The target is an OmpA-like domain-containing protein from Bacteroidota, possibly just one domain of it. Its binding site combines an N-terminal loop, a loop much later in the chain and a neighboring helix.

Target sequence: MILRNVFFDTAKSSLRDASKTELNRLLKVLNDHPKIRIEISGHTDNVGSLSYNEKLSNDRAKSVVNYLIKNGISKSRLEFKGYAYEQAIADNNTKEGRQLNRRVEYKIL

Starting nanobody: QVQLVESGGGLVQAGGSLRLSCAASGSISSFRTMGWYRQAPGKQRELVAAILRYGETVYADSVKGRFTLSRDNAKNTVYLQMNSLKPEDTAVYYCNVVTRKFYWGQGTQVTVSS

Predicted structure:
Amino acid sequence: MILRNVFFDTAKSSLRDASKTELNRLLKVLNDHPKIRIEISGHTDNVGSLSYNEKLSNDRAKSVVNYLIKNGISKSRLEFKGYAYEQAIADNNTKEGRQLNRRVEYKIL
Amino acid sequence: QVQLVESGGGLVQAGGSLRLSCAASGSISSFRTMGWYRQAPGKQRELVAAILRYGETVYADSVKGRFTLSRDNAKNTVYLQMNSLKPEDTAVYYCNVVTRKFYWGQGTQVTVSS
């Protein structure tokens, strides 16, 4: 199963159009394998307080969950969690690194 | 626990090419990202190129079409092929591997003369 990143603008939890291609591939996997469950994890860059980023990362994960539910996936198949900036994948001291950290990931449970 | 050994920097004329190498030792099976950053004198460090663990590559806009990042999994090595080099590519280039921690190479100087 494929783990993919979905990216966000600074301080936003709304989905970019570019993310829909990856989300539609995920939808196909979920529809083709109706018994699998996934966890959606939300992430931020390190700008702002931990508590602010806990909420923002949670909201980013929720945006993906809401998209999947809107497209027919049962809520019972979806778990989500916000990780704030605790699981960075790129250097937060760079503009490009912060962009990569503003993301959602998904994995099969 | 991860050690990074960089090579391949140097002086080159504009329009020329260089290939940077970064050999990683230690456990990288759980890497999140591998790639290269650079920092020119008086400038902020910037991401140049990275490979995400599922294989997608990302490039800075300033290097797209000129630089190619690749991996040799058997050797735990990433390469940055740098073509059509410009004076603005002059910088110290740092290998980076991200697992649960950030690991950095020592840096290798790339100097592009006009």

Numbering is sequential along each chain, without an antibody scheme. The binder's framework takes part alongside its CDR loops: its Y37, R45 and W104 gather around target D91. All structures and changes in binding here are computed predictions, unconfirmed by measurement. Each variant is made from the best design so far, the parent.

Q: Binder T33 in CDR1 hydrogen-bonds to the backbone of target I89, and binder R53 in CDR2 forms a salt bridge with target E105. What does T33A+R53H do?

A: Predicted binding is about the same, so the parent stays. Both polar links vanish, but binder L52 now rests on target I89, which may compensate.

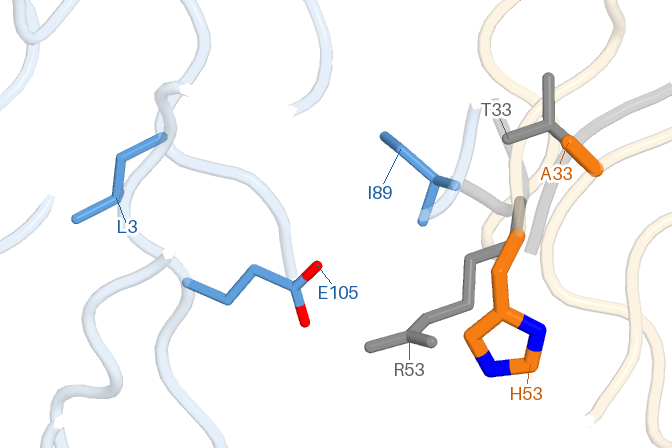
T33A+R53H with target L3, I89 and E105; old side chains are gray, new ones orange and target residues blue. The close-ups each come from a single predicted structure, whose polar contacts are dashed; the text counts only contacts that most of the models share.

Q: Binder F102 in CDR3 lies against target A88, A90 and D91. What if it changes along with the hydrogen-bonding threonine, in T33S+F102D?

A: The calculation strongly disfavors this variant. Serine keeps the hydrogen bond, but aspartate finds no lasting partner. Replacing a ring with a negative charge near target D91 is a plausible cost, though neither mutation is tested alone.

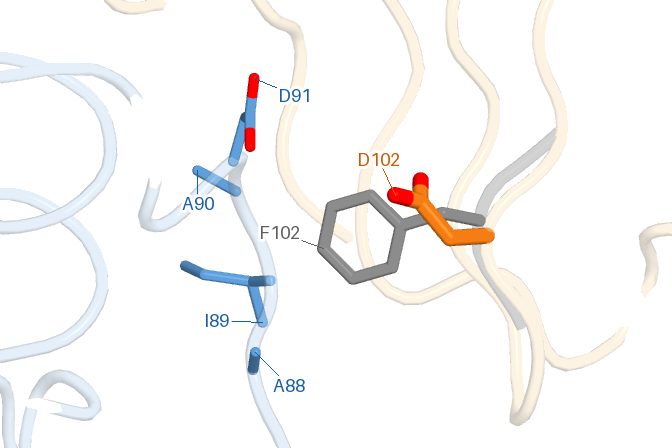
F102D with target A88, I89, A90 and D91.

Q: Back at the polar links to target I89 and E105, how does T33V+R53W fare?

A: It is predicted to bind better and becomes the parent. Valine packs against target I89, and tryptophan spreads over target M1, I2, I89 and E105. Binder R32 takes over the salt bridge to E105. Added nonpolar contact probably helps, but the credit belongs to the pair.

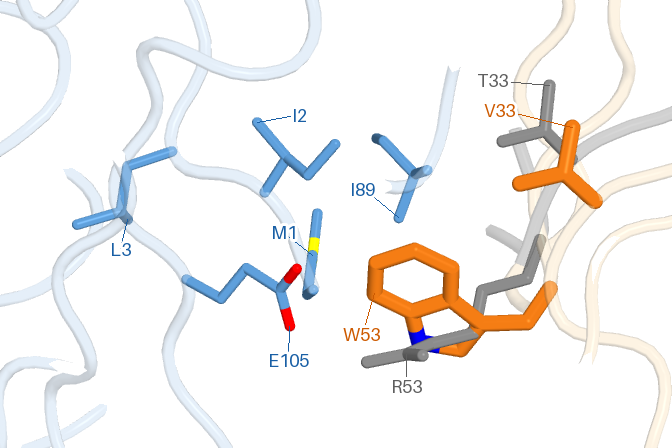
T33V+R53W with target M1, I2, I89 and E105.

Q: Binder L52 grazes target I2 and I89, while binder F102 covers target A88, I89 and A90. What follows from L52T+F102Y?

A: Predicted binding is far worse. The nanobody cannot be placed reliably, so there are no contacts to explain why.

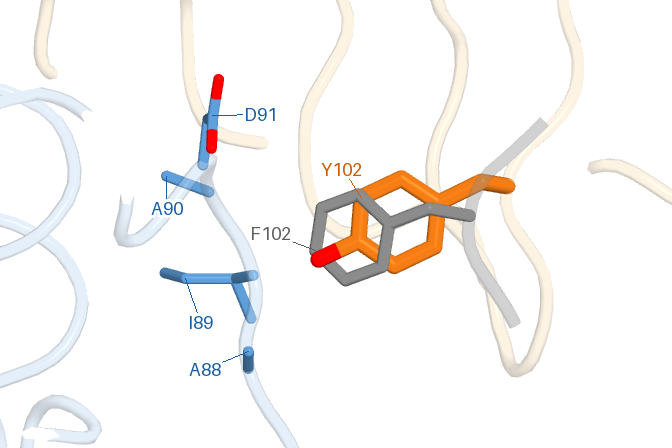
F102Y with target A88, I89, A90 and D91.

Q: What about L52V alone, shortening that leucine beside target I2 and I89?

A: It is strongly disfavored by the calculation. Valine contacts target I2, but the binder shifts and its W53 leaves target E105. The leucine may help set the binder's position despite its light contact.

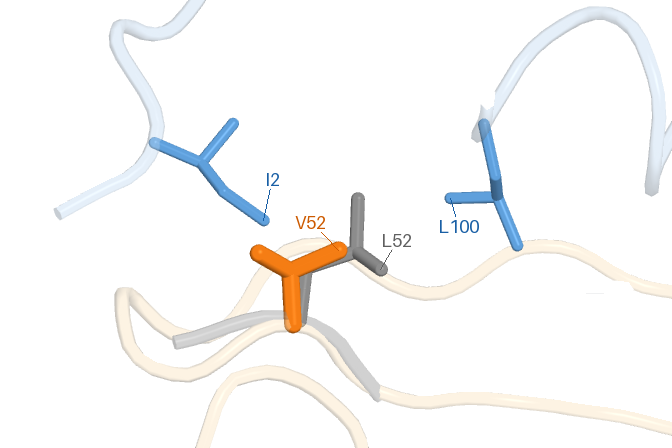
L52V with target I2 and L100, the old binder laid onto the new pose.

Q: Binder E56 in CDR2 lies against target R4 and forms a salt bridge with it. What does E56M do?

A: The calculation favors it, and it is carried forward. Methionine settles on target F7. Binder W53 gives up target M1 and I2 for contact with N5 and a hydrogen bond to the L3 backbone, while binder Y54 hydrogen-bonds to target N5. A flexible nonpolar chain suits an aromatic ring, and together these gains appear to outweigh the salt bridge.

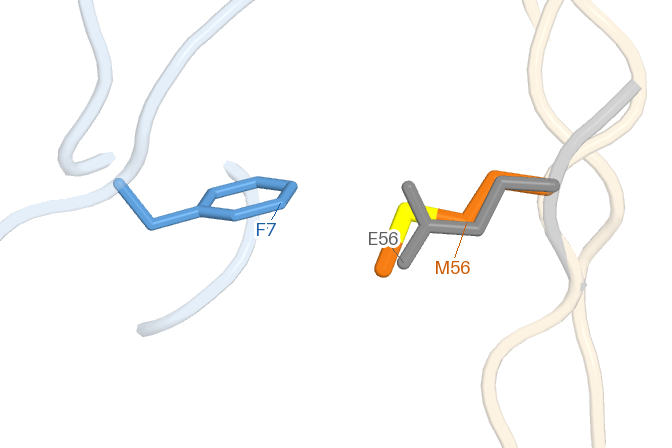
E56M with target F7, the old binder laid onto the new pose.

Q: Besides that hydrogen bond, binder Y54 leans on target R4 and N5. How does Y54N fare?

A: It is predicted to bind far worse. Asparagine hydrogen-bonds to the backbone of target L3, which in this setting apparently cannot replace the tyrosine's contacts.

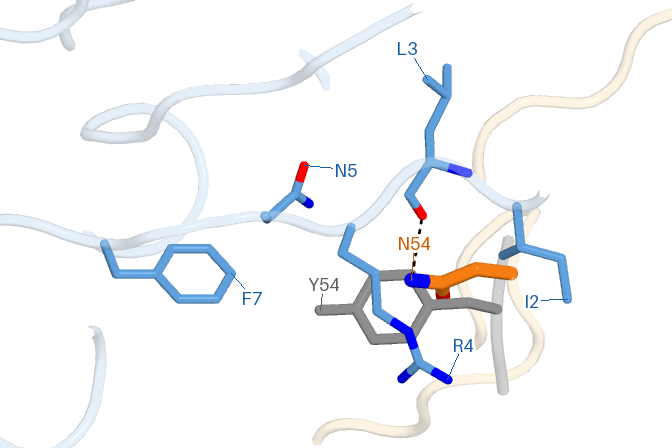
Y54N with target L3, R4, N5 and F7.

Q: Binder S30 in CDR1 has no stable contact with the target. What happens when it changes with that tyrosine, in S30N+Y54N?

A: Again, predicted binding falls sharply. Binder N30 stays out of the interface, and N54 bonds to the target L3 backbone as before. Nothing seems to make up for the missing ring.

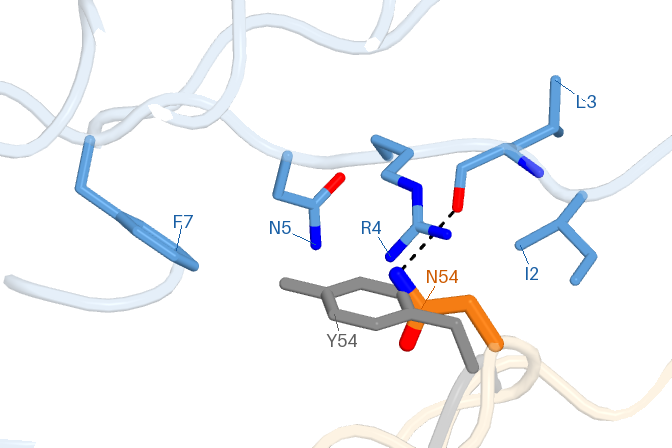
Y54N with target I2, L3, R4 and N5.

Q: Binder V33 sits against target I89. What about pairing it with the tyrosine instead, in V33A+Y54N?

A: The calculation strongly disfavors the pair. Alanine only brushes target I89, asparagine moves to target M1, and binder R32 loses its salt bridge. Both target loops seem less well held.

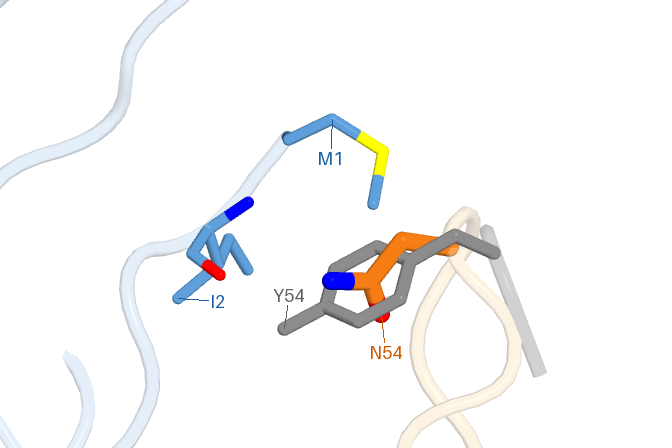
Y54N with target M1 and I2, the old binder laid onto the new pose.

Q: What does V33A do alone, at the same contact with target I89?

A: It is predicted to bind worse. Alanine scarcely reaches I89, and binder W53 and Y54 lose some contacts with the target's N-terminal loop. In this parent, valine may help seat CDR2 as well.

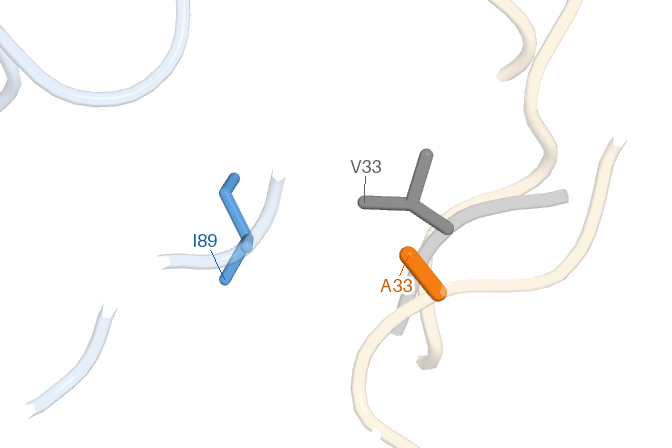
V33A with target I89.

Q: Binder V33 and V98 press on target I89. Binder A50 skims target L100, and binder L52 skims target N5, F7 and I89. What comes of V33S+A50R+L52V+V98I?

A: Predicted binding is far worse, and no dependable arrangement of the complex emerges. L52V is costly in an earlier parent, but blame cannot be assigned here.

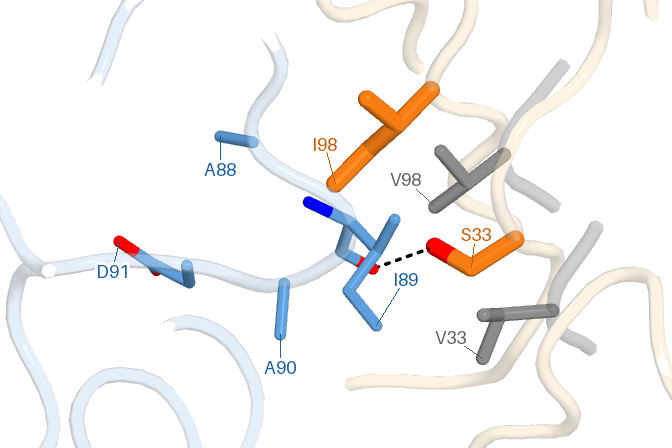
V33S+V98I with target A88, I89, A90 and D91.

Q: Binder W53 meets target L3, N5 and E105, and binder Y54 meets target R4 and N5. How does W53H+Y54N do?

A: It is heavily disfavored by the calculation. Histidine touches target M1, while asparagine contacts target R4 and bonds to the I2 backbone. Neither holds target N5, which may contribute.

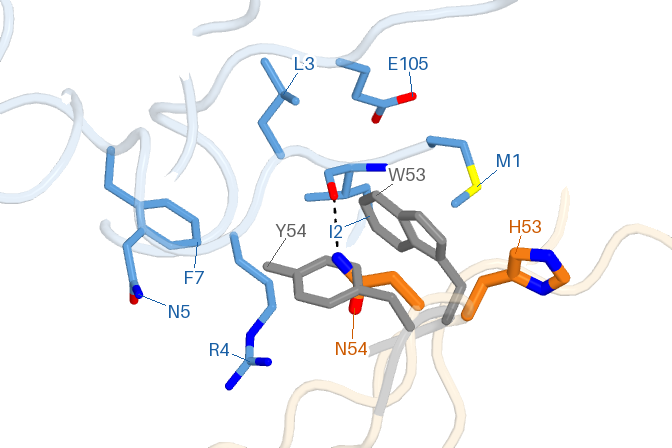
W53H+Y54N with target M1, I2, R4, N5 and E105.

Q: Binder R32 pairs with target E105 but lies near the similarly charged target R103, and binder A50 just reaches target L100. What does R32Q+A50L do?

A: This variant is predicted to bind much worse. Glutamine has no steady partner, leucine only grazes target A90 and L100, and binder W53 loses its contacts. Those losses probably exceed any relief from charge repulsion.

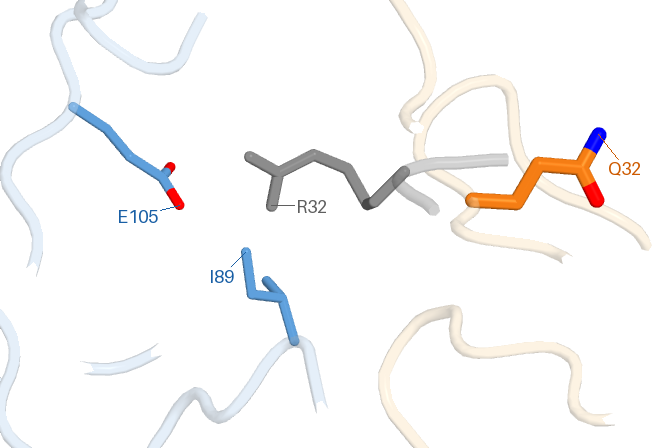
R32Q with target I89 and E105.

Q: What if only the tryptophan facing target L3, N5 and E105 changes, in W53S?

A: Computed binding drops steeply. Serine makes no lasting contact, and binder Y54 loses its hydrogen bond to target N5. The large ring seems to support the neighboring tyrosine.

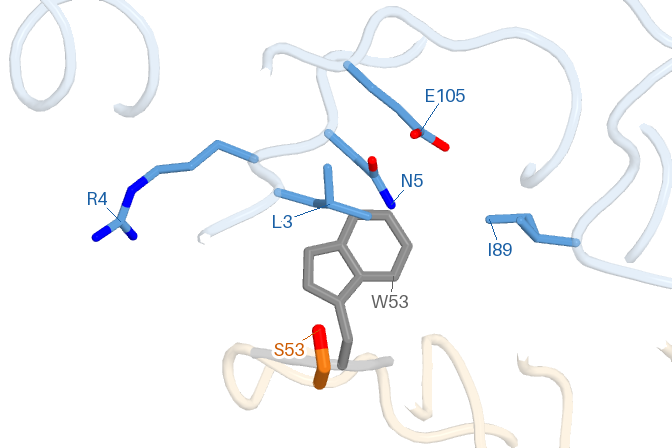
W53S with target L3, N5, I89 and E105.

Q: Binder Y54 lies on target R4 and N5, and binder F102 on target A88 through A90. What is the effect of Y54I+F102I?

A: The calculation strongly disfavors it. Binder I54 contacts target I2 instead, and binder I102 disengages. Hydrophobicity alone appears insufficient, though the two effects cannot be separated.

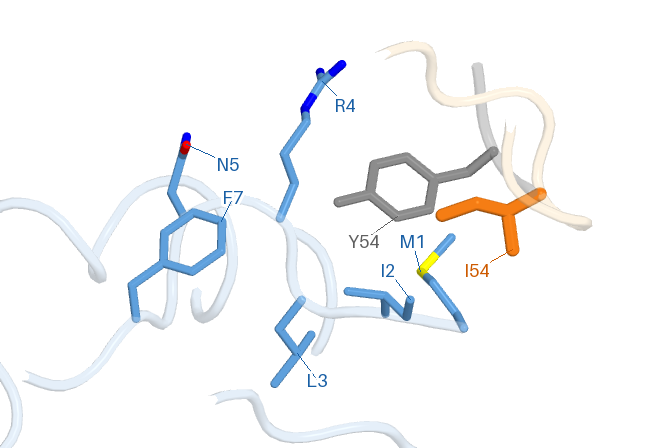
Y54I with target I2, R4 and N5.

Q: How does W53H fare, with a different ring facing target L3, N5 and E105?

A: It is predicted to bind far worse. Histidine holds no steady contact, and binder Y54 leaves target N5 for the I2 backbone. As with serine, the tyrosine seems to depend on its large neighbor.

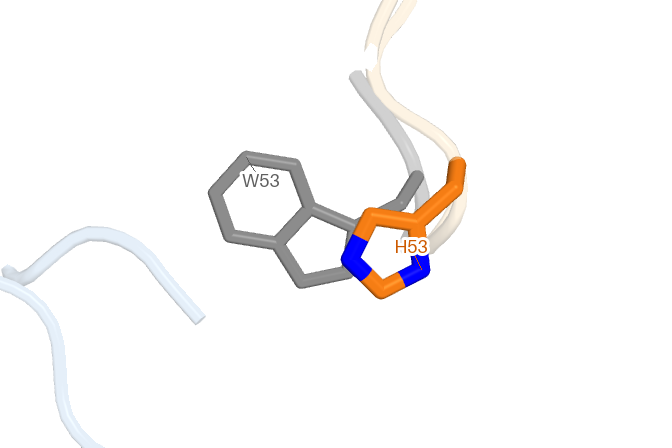
W53H, the old binder laid onto the new pose, with no target residue close enough to draw.

Q: Binder V33 rests on target I89, and binder V58 in CDR2 on target L100 in the helix. What happens when both grow, in V33L+V58I?

A: The pair is predicted to bind worse. Isoleucine keeps the contact with target L100, but leucine only grazes target I89, A90 and L100. The longer chain may fit less snugly against I89, though neither mutation is tested alone.

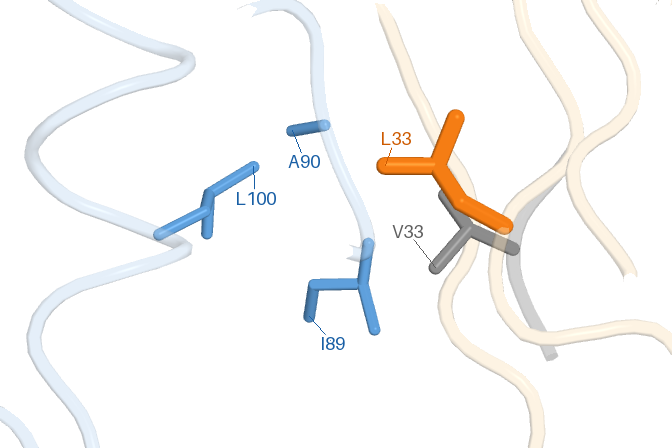
V33L with target I89, A90 and L100.

Q: Binder M34 in CDR1 has no stable target contact. Binder V33 meets target I89, and binder W53 and Y54 line the target's N-terminal loop. What does V33A+M34I+W53H+Y54N do?

A: It is predicted to bind better and becomes the parent. Asparagine now hydrogen-bonds to both target N5 and the L3 backbone. Alanine packs against target I89, and binder R32 leaves target E105 and R103 to return to Q87 and I89. Neither binder I34 nor H53 steadily touches the target.

Three of these mutations are disfavored individually. M34I may reshape the loops from within so that smaller side chains fit, but it is never tested alone, and the contacts do not establish its role.

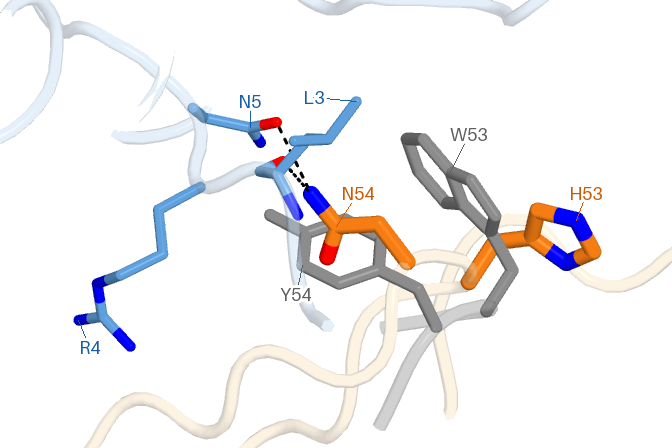
W53H+Y54N with target L3, R4 and N5, the old binder laid onto the new pose.

This last variant is the best overall. It differs from the starting nanobody by T33A+M34I+R53H+Y54N+E56M and is predicted to bind far better, with a confidently modelled interface.

Final nanobody: QVQLVESGGGLVQAGGSLRLSCAASGSISSFRAIGWYRQAPGKQRELVAAILHNGMTVYADSVKGRFTLSRDNAKNTVYLQMNSLKPEDTAVYYCNVVTRKFYWGQGTQVTVSS

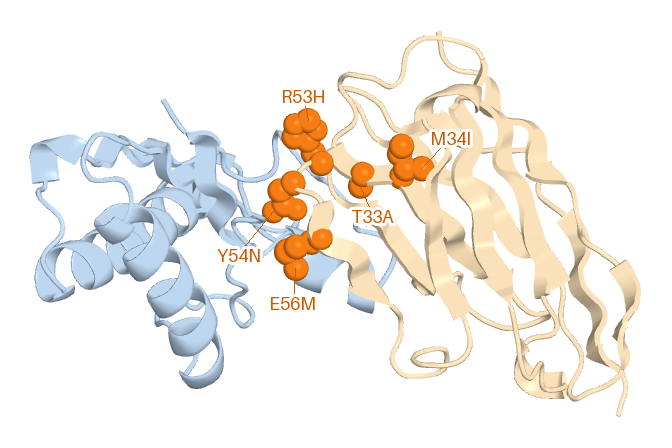
The whole final complex, with the target pale blue, the binder pale orange and the side chains that differ from the start as orange spheres.

Against this target, the predictions favor a binder that surrounds target I89 with nonpolar side chains, here binder A33, L52 and V98, flanked by R32 and the ring of F102. Binder position 33 suits valine or alanine, depending on its neighbors. Framework Y37, R45 and W104 hold target D91 through hydrogen bonding, opposite charge and packing, although no variant tests them, and binder L47 and V58 cover target L100.

At the target's N-terminal loop, the calculation favors methionine at binder position 56 against target F7, and designs in which position 54 hydrogen-bonds to target N5. Tyrosine provides that bond beside W53, and asparagine provides it in the company of A33, I34 and H53, so these positions are best judged together.

The predictions argue against shortening binder L52 and against shrinking binder position 33, 53 or 54 alone in the tryptophan-bearing parent. Variants that replace binder F102 or R32, enlarge A50 or put leucine at 33 are also disfavored, though each of those changes appears only alongside other mutations.